Engineer: This site mixes oily and aromatic side chains with acids and bases, so a binder has to cover the former without burying the latter unpaired. The target is a GNAT family N-acetyltransferase from an unclassified Cellvibrio, possibly just one domain, and the binder is a nanobody.

Target: MKIRTASLSELLILHNQIDELSPIANSDYFAERIGDKIYLALVAEIEGVLVGYKLGYWLTESIFYSWLGGVHPTHRKKGIAKQLLLEQERQVFEAGGTEVRVKSMNQFRSMLLLLIAQEYEITGTEMMQGQDIKILFSKHFNKKERANPLIRESTHEIT

Starting nanobody: QVQLVESGGGLVQAGGSLRLSCAASGIISNVQEMGWYRQAPGKERELVAGIFIGSGNTYYADSVKGRFTISRDNAKNTVYLQMNSLKPEDTAVYYCAADRDLDFWWDYWGQGTQVTVSS

The two are predicted to dock like this:
């Protein structure tokens, strides 16, 4: 499995193959939503086939928002979502980020479990119509840990 | 809190036109996207059109491109769906939706308005 940066057009193709996500008509939606913010777009490949993606952007010089992601239904439960999250965190950390923020919902139980297991903390909720809630997560990085050579070597070889 | 109220639905013959309205009220300052969805009997709810509040940029489902136009009136906090060249397959309940924070989940939905296109 290979994780690399990708174009918004590549992400769109995979996004529209994930049944749980609402379809997007064209990649201009991503560009319109992100605006002039600096973004990070990652894909996971297995044997040349795109199987997962993760997309986020910087809110400030130090705070990164992990906006969207998903794994193709045929490749779930293989650790792909975790590897995408870890690579996003690694690149955010190396770029000087101190915090990653994520939103999720109760229906995305595998993502909730992953976030808790990866030491994200619940920071609050936002109400939606019909008593559904958005669950707010945050993870803070310790700058001293950026010098860990084992994490750095392993992550660089994956990309 | 945001409330969305649709109006303008009804019965129309094929080839005809209707204009749907969605009036937004309440705490609307953080609404950043509005859209129209529709649901025919026995089918899943599907996207029709959307508009970004800040830029005014619009997008459409392929099945309605060239026939439907989404627009807005910022002074009235109202989004419109002009539906031209209507077909029997356009028969559905049409729902207005609004999203805060552009987090990809529609936060608020209207109650829907029925559009029926007779052949």
């Amino acid at each position: 499995m290979k994780i690399r940066t990708a174009s918004l057009s590549e992400l769109l193709i995979l996004h529209n193959q994930i049944d749980e996500l609402s379809p997007i008509a064209n990649s201009d939606y991503f560009a319109e939503r992100i605006g002039d913010k600096i973004y990070l777009a990652l894909v996971a490949e297995i044997e040349g086939v795109l199987v997962g993606y993760k997309l986020g952007y910087w809110l400030t010089e130090s705070i990164f928002y992990s906006w969207l992601g998903g794994v193709h239904p045929t490749h779930r439960k293989k650790g792909i979502a975790k590897q995408l999250l870890l690579e996003q965190e690694r690149q955010v950390f190396e770029a000087g980020g101190t915090e990653v923020r994520v939103k999720s919902m109760n229906q995305f139980r595998s993502m909730l479990l992953l976030l808790i297991a990866q030491e994200y903390e619940i920071t609050g909720t936002e109400m939606m119509q019909g008593q559904d809630i958005k669950i707010l997560f945050s993870k803070h990085f310790n700058k001293k840990e950026r010098a860990n050579p084992l994490i750095r070597e392993s992550t660089h070889e994956i990309t | 809190q945001v409330q969305l109220v649709e109006s303008g639905g009804g019965l129309v013959q094929a080839g005809g036109s209707l204009r749907l309205s969605c009036a937004a009220s309440g705490i609307i300052s953080n609404v950043q996207e509005m859209g129209w969805y529709r649901q025919a009997p026995g089918k899943e709810r599907e996207l029709v059109a959307g508009i970004f509040i800040g830029s005014g940029n619009t997008y459409y489902a392929d099945s309605v491109k060239g026939r439907f136009t989404i627009s807005r009136d910022n002074a009235k906090n109202t989004v419109y769906l002009q539906m031209n060249s209507l077909k029997p397959e356009d028969t559905a309940v049409y729902y207005c939706a609004a999203d805060r924070d552009l987090d990809f989940w529609w936060d608020y939905w209207g109650q829907g308005t029925q559009v029926t296109v007779s052949s």

Analyst: Nothing here is measured: the structures are computed, and each effect is judged from the predicted interface. Numbering runs sequentially along each chain, without an antibody scheme. Each variant is compared with the template, the best design so far.

Engineer: What does p.Leu102Ile + p.Tyr108His do?

Analyst: It is predicted to be harmful. In CDR3, Leu102 rests against target Arg33 and hydrogen-bonds to it through the backbone, while Tyr108 grazes target Gln129. The variant has no reliable pose. Isoleucine's branching near the backbone may strain the loop, but either swap could be responsible.

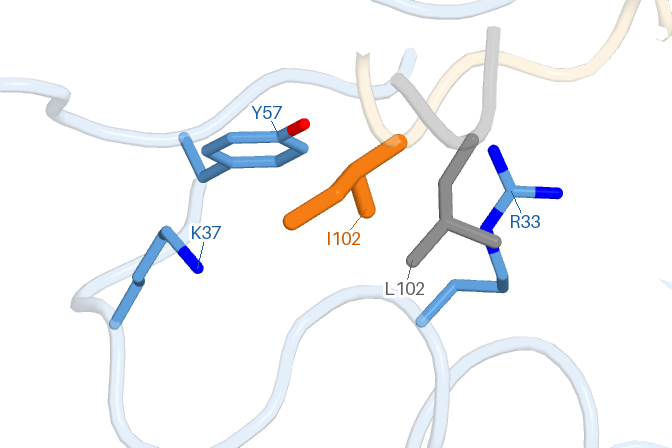
The p.Leu102Ile swap near target Arg33, Lys37 and Tyr57, with the old side chain gray, the new one orange and target residues blue. These views use one predicted model apiece and draw its polar contacts as dashes; some don't hold up in repeat predictions, and the text doesn't count them.

Engineer: And p.Glu33Leu?

Analyst: That swap is predicted to be very helpful, and it enters the template. In CDR1, Glu33 only brushes target Tyr29, whereas leucine packs against target Ile24. The pose shifts, bringing binder Leu47 and Phe52 onto Ile24 too and giving binder Asn57 a hydrogen bond to target Asp28. A few contacts go, including binder Tyr59 on target Tyr29. Removing a charge probably lets a hydrophobic cluster close around Ile24.

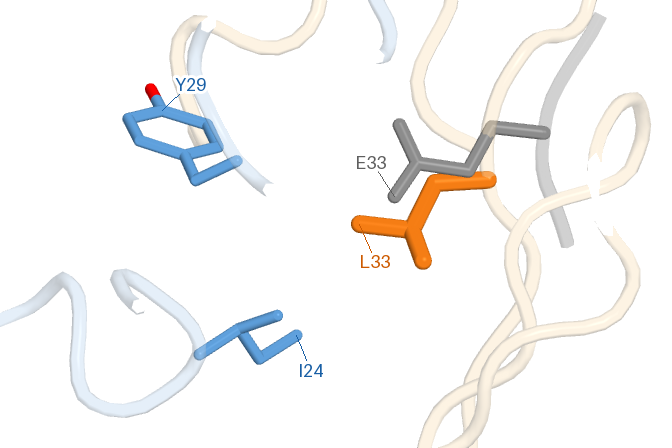
The p.Glu33Leu swap with target Ile24 and Tyr29.

Engineer: What about p.Gln32Arg + p.Tyr59Trp?

Analyst: The pair is predicted to be helpful and is carried forward. Binder Gln32 hardly reaches target Arg33, while arginine lies against it despite their like charges, as flat guanidinium groups can. In CDR2, tryptophan covers target Pro23 and Ile24 as tyrosine does, with a broader ring. Either could supply the gain.

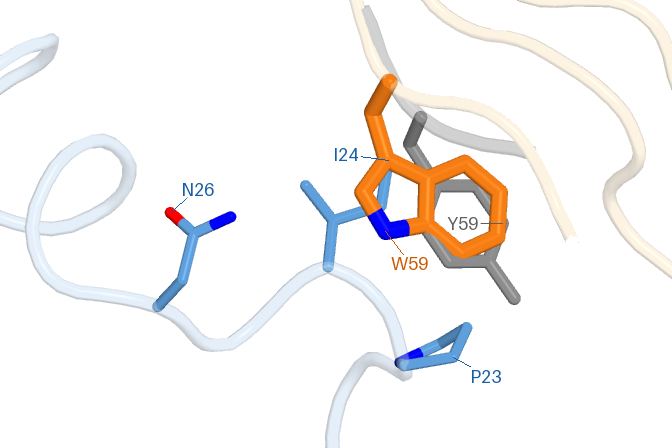
The p.Tyr59Trp swap with target Pro23, Ile24 and Asn26.

Engineer: How does p.Arg32Gln + p.Trp105Leu fare?

Analyst: It is predicted to be harmful. Glutamine gives up the packing on target Arg33. In CDR3, Trp105 spans target Lys103, Ser104, Met105, Phe108 and Lys134, and leucine no longer reaches Lys103 or Ser104. Binder Leu102 also leaves target Trp67. Both swaps reduce coverage, so both may contribute.

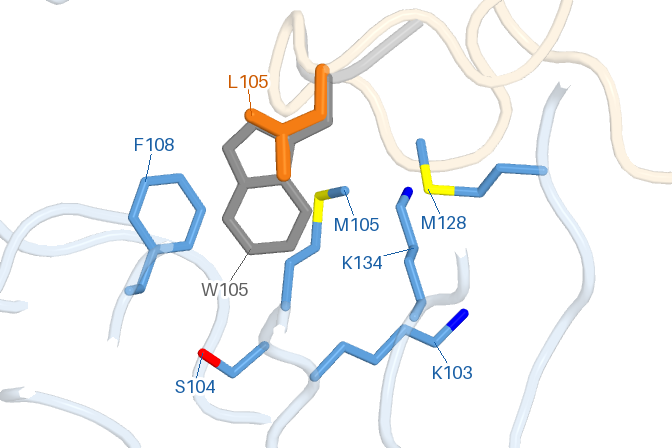
The p.Trp105Leu swap with target Lys103, Ser104, Met105, Phe108 and Lys134.

Engineer: And p.Asp101Glu + p.Leu102His?

Analyst: This variant is predicted to be very harmful, with no dependable pose. In the template, CDR3's Asp101 forms salt bridges with target Arg33, Lys103 and Lys134, and Leu102 nestles against target Glu32, Arg33 and Trp67. Glutamate keeps the charge but may overshoot, and histidine may be too polar for the leucine's place.

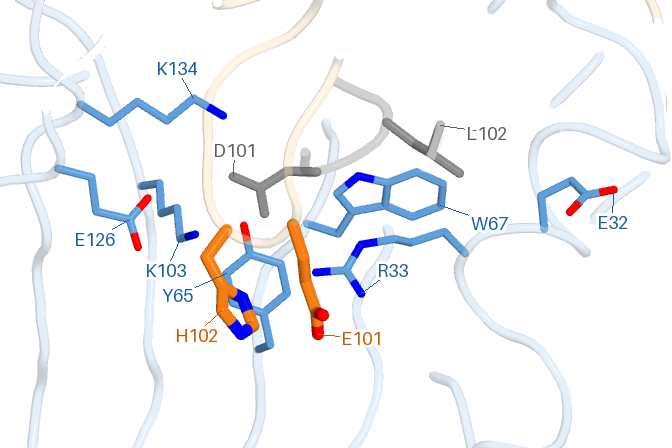
The p.Asp101Glu + p.Leu102His swaps laid onto the template's pose, near target Arg33, Trp67, Lys103 and Lys134.

Engineer: What happens with p.Arg32Trp + p.Leu102Met?

Analyst: Together they are predicted to be harmful. Tryptophan still lies on target Arg33. Methionine keeps the backbone hydrogen bond to target Tyr29 but packs on that residue in place of Trp67. Binder Phe52 loses target Ile24, and binder Asp107 approaches the like charge of target Glu126. Small shifts seem to spread across the interface.

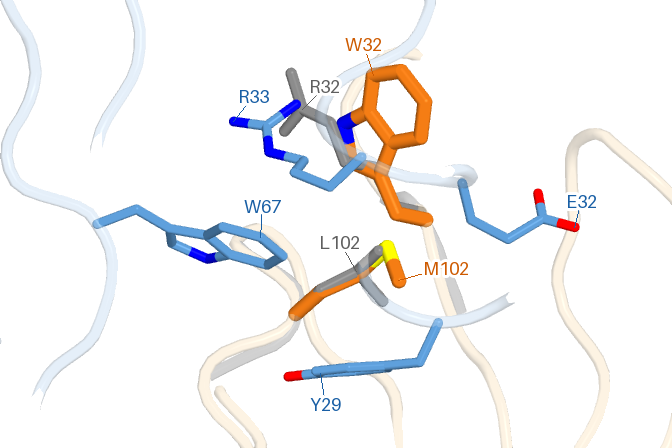
The p.Arg32Trp + p.Leu102Met swaps with target Tyr29, Glu32, Arg33 and Trp67.

Engineer: Take p.Ser55Asn + p.Asp107Met.

Analyst: The effect is predicted to be strongly harmful, and the placement becomes uncertain. In CDR2, Ser55 hydrogen-bonds to target Glu32. In CDR3, Asp107 touches target Met128, pairs backbones with Gln129 and forms a salt bridge with Lys134. Methionine cannot make that bridge, and asparagine may be too long to replace serine.

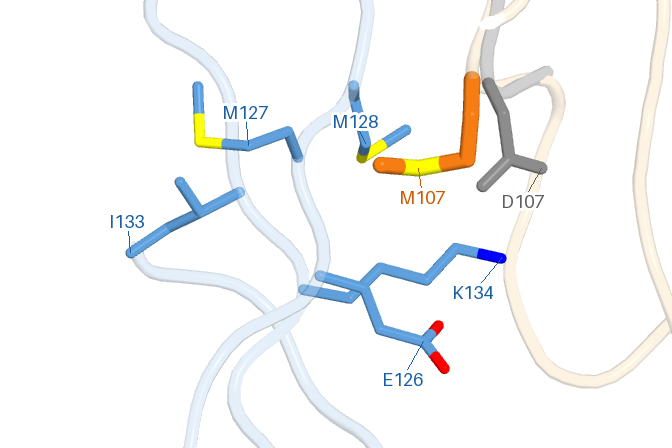
The p.Asp107Met swap laid onto the template's pose, near target Glu126, Met128 and Lys134.

Engineer: What of p.Phe104Leu + p.Tyr108Phe?

Analyst: These CDR3 swaps are predicted to be helpful, and both join the template. Binder Phe104 contacts target Ser22, Ile24 and Tyr29, while leucine keeps only Tyr29. Binder residue 108, without its hydroxyl, goes from skimming the target strand to packing on Met128, and framework Trp109 gains a backbone hydrogen bond to target Gln129. Relieved crowding at 104 or a closer fit along the strand could explain the gain.

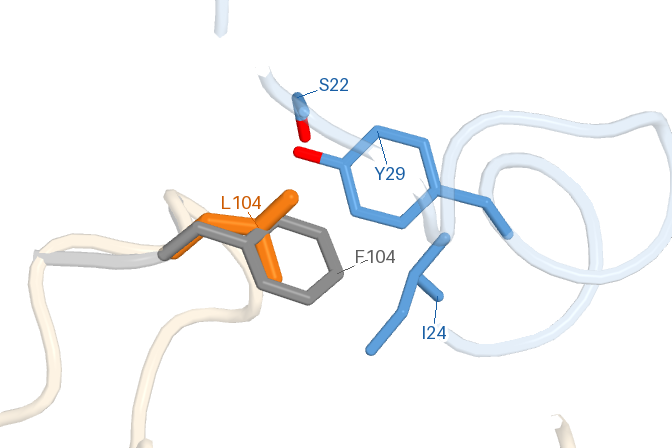
The p.Phe104Leu swap with target Ser22, Ile24 and Tyr29.

Engineer: And p.Trp105Asp + p.Phe108Tyr?

Analyst: That is predicted to be severely harmful, and no credible pose emerges. Binder Phe108 packs on target Met128, but earlier templates dock with tyrosine there, so suspicion falls mainly on Asp105. A small, charged side chain is a poor substitute for an indole covering target Met105 and Phe108.

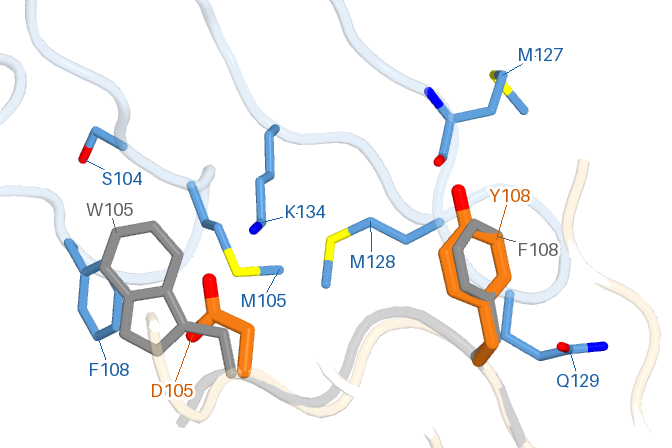
The p.Trp105Asp + p.Phe108Tyr swaps laid onto the template's pose, near target Met105, Phe108, Met128 and Lys134.

Engineer: How about p.Asn57His + p.Asp103Arg?

Analyst: The combination is predicted to be harmful. In CDR2, residue 57 trades its hydrogen bond to target Glu32 for one to Asp28. In CDR3, Asp103 pairs with target Lys134, whereas arginine bonds to the backbone of target Trp67 and packs on Trp67 and Leu68. Binder residues 107 to 109 lose packing on target Met128 and Gln129. The new contacts apparently do not repay those losses.

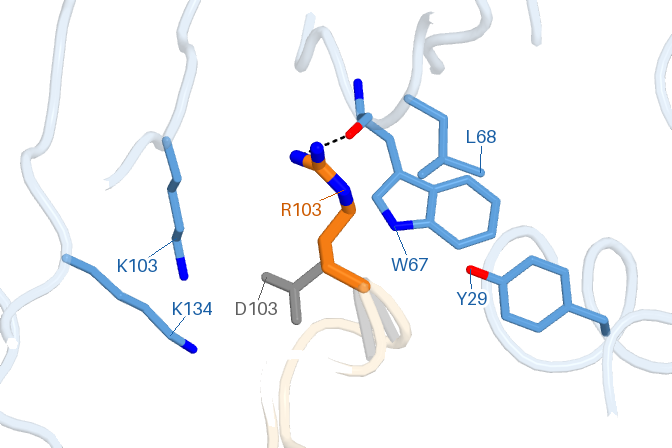
The p.Asp103Arg swap with target Trp67, Leu68, Lys103 and Lys134.

Engineer: What does p.Asp101Ser + p.Asp103Asn give?

Analyst: It is predicted to be very harmful, leaving no trustworthy pose. Binder Asp101 bridges target Lys103 and Lys134, and Asp103 also engages Lys134. Serine and asparagine can hydrogen-bond but are neutral, which suggests these lysines need negative charge as well as polarity.

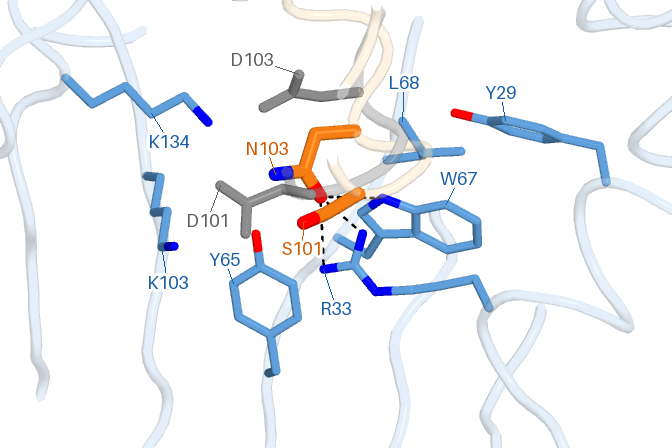
The p.Asp101Ser + p.Asp103Asn swaps with target Trp67, Lys103 and Lys134.

Engineer: And p.Leu33Val + p.Asp107Asn?

Analyst: Though chemically modest, they are predicted to be highly harmful, and the docking is unresolved. The shorter valine may fail to reach target Ile24 as Leu33 does. Asparagine keeps the shape of Asp107 but cannot form its salt bridge with target Lys134. Either loss might be enough.

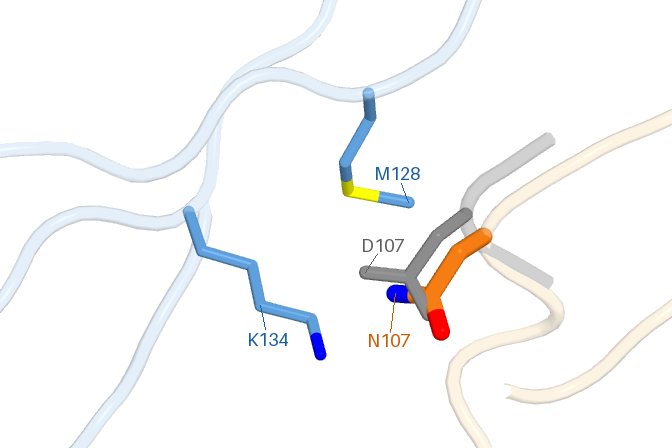
The p.Asp107Asn swap with target Met128 and Lys134.

Engineer: Consider p.Gly54Asn + p.Leu104Tyr.

Analyst: This pair is predicted to be strongly harmful. In CDR2, Gly54 has no lasting contact, while asparagine packs on target Glu32 and bonds to it through the backbone; binder Asn57 loses its own bond there. Tyrosine reaches beyond target Tyr29 to Leu21, Ser22 and Ile24, and hydrogen-bonds to His15. The added contacts do not explain the decline, though the ring may crowd the site or the loop may need glycine's flexibility.

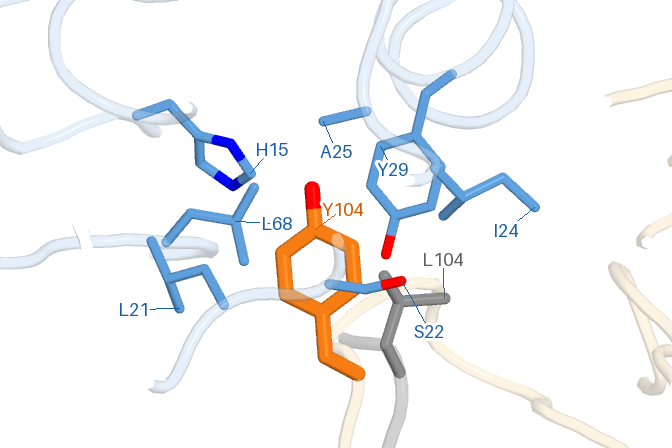
The p.Leu104Tyr swap with target His15, Leu21, Ser22, Ile24 and Tyr29.

Engineer: What about p.Asp101Ile + p.Leu102Asp?

Analyst: Those swaps are predicted to be very harmful, with no settled pose. Isoleucine removes the acid facing target Lys103 and Lys134, and aspartate puts one where leucine packs on target Glu32 and Trp67. The loop's net charge is unchanged, so where the charge sits seems to matter.

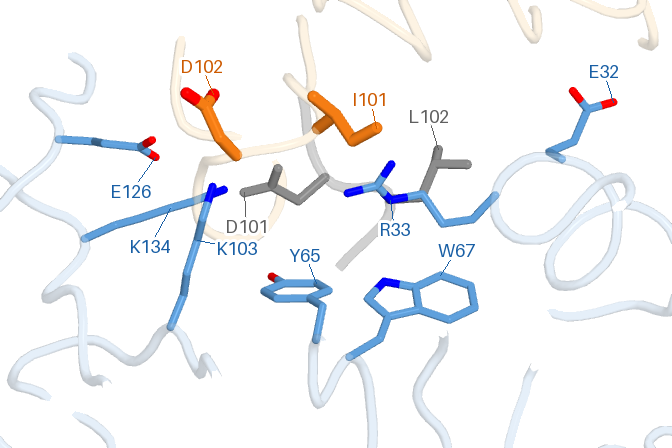
The p.Asp101Ile + p.Leu102Asp swaps laid onto the template's pose, near target Glu32, Trp67, Lys103 and Lys134.

Engineer: And p.Phe52Trp + p.Asp103Leu?

Analyst: The outcome is predicted to be severely harmful, and the nanobody cannot be placed reliably. In CDR2, Phe52 fits against target Ile24, Tyr29 and Glu32, where tryptophan may be too bulky. Leucine at 103 also forfeits a salt bridge to target Lys134.

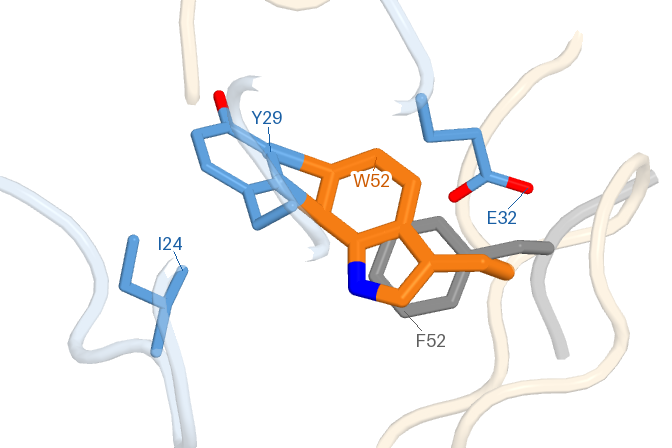
The p.Phe52Trp swap with target Ile24, Tyr29 and Glu32.

Engineer: How does p.Leu104Phe + p.Trp105Phe compare?

Analyst: It is predicted to be far more harmful than its conservative chemistry suggests. Phe104 extends past target Tyr29 to His15, Leu21, Ser22 and Ala25. Phe105 keeps target Met105 and Phe108 but loses Lys103, Ser104 and Lys134, and binder Asp107 slips off target Met128. As with leucine, a smaller residue at 105 seems unable to do tryptophan's job, though the swap at 104 may share the blame.

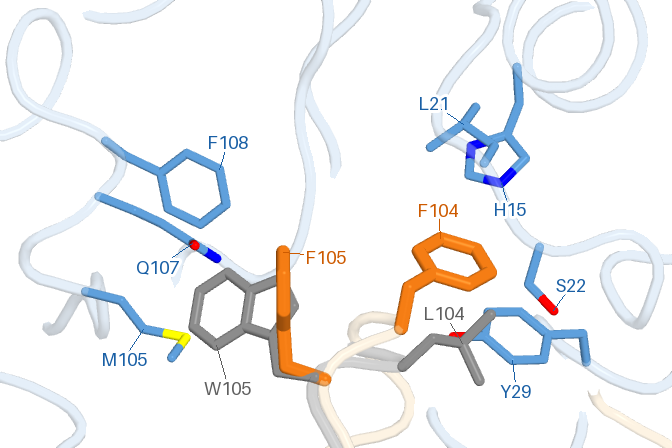
The p.Leu104Phe + p.Trp105Phe swaps with target His15, Tyr29, Met105 and Phe108.

Engineer: What does p.Arg100Tyr do?

Analyst: This single swap is predicted to be very harmful. In CDR3, Arg100 hydrogen-bonds to the backbone of target Met127, despite sitting near the positive Lys134. Tyrosine loses that bond and only grazes Lys134. Binder Arg32 gains a bond to the backbone of target Glu32, but the anchor on Met127 appears to be worth more than that and the relief from repulsion combined.

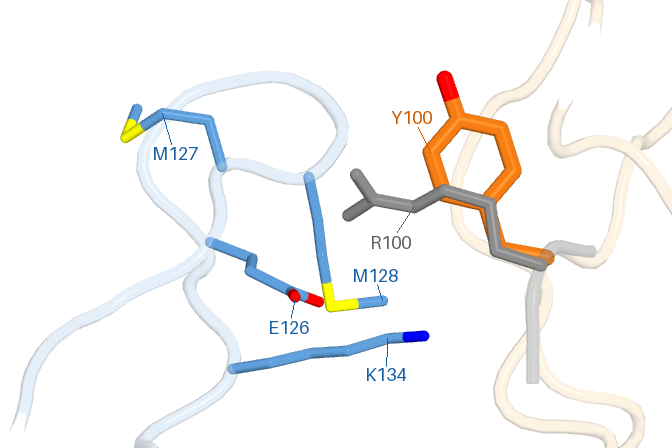
The p.Arg100Tyr swap with target Glu126, Met127, Met128 and Lys134.

Engineer: Which design comes out best?

Analyst: The template carrying p.Gln32Arg + p.Glu33Leu + p.Tyr59Trp + p.Phe104Leu + p.Tyr108Phe. It is predicted to be far better than the start, with a confidently modelled interface in which Trp59 also hydrogen-bonds to the backbone of target Pro23.

Its sequence: QVQLVESGGGLVQAGGSLRLSCAASGIISNVRLMGWYRQAPGKERELVAGIFIGSGNTWYADSVKGRFTISRDNAKNTVYLQMNSLKPEDTAVYYCAADRDLDLWWDFWGQGTQVTVSS

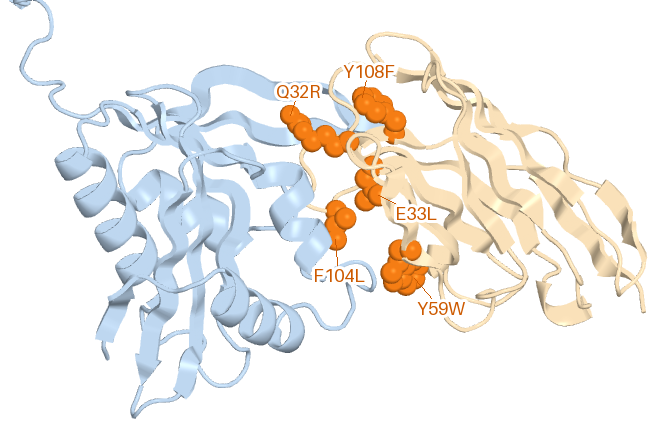
The final complex, with the target pale blue, the binder pale orange and side chains that differ from the start as orange spheres.

Engineer: So what does this target want from a binder?

Analyst: The predictions favor a hydrophobic cluster around target Ile24, built from binder Leu33, Leu47, Phe52 and Trp59, with Ser55 and Asn57 donating hydrogen bonds to target Glu32. In CDR3, they favor aspartates at 101, 103 and 107 facing the target's lysines, leucines at 102 and 104, and a broad tryptophan at 105. Binder Arg100, Asp107, Phe108 and Trp109 hold the target strand from Met127 to Gln129.

They disfavor an acid at binder position 33, replacing Arg100 with tyrosine, removing the CDR3 acids, shrinking Trp105 and putting an aromatic ring at 104. Only the effects at 33 and 100 rest on single swaps; the rest are inferred from paired changes.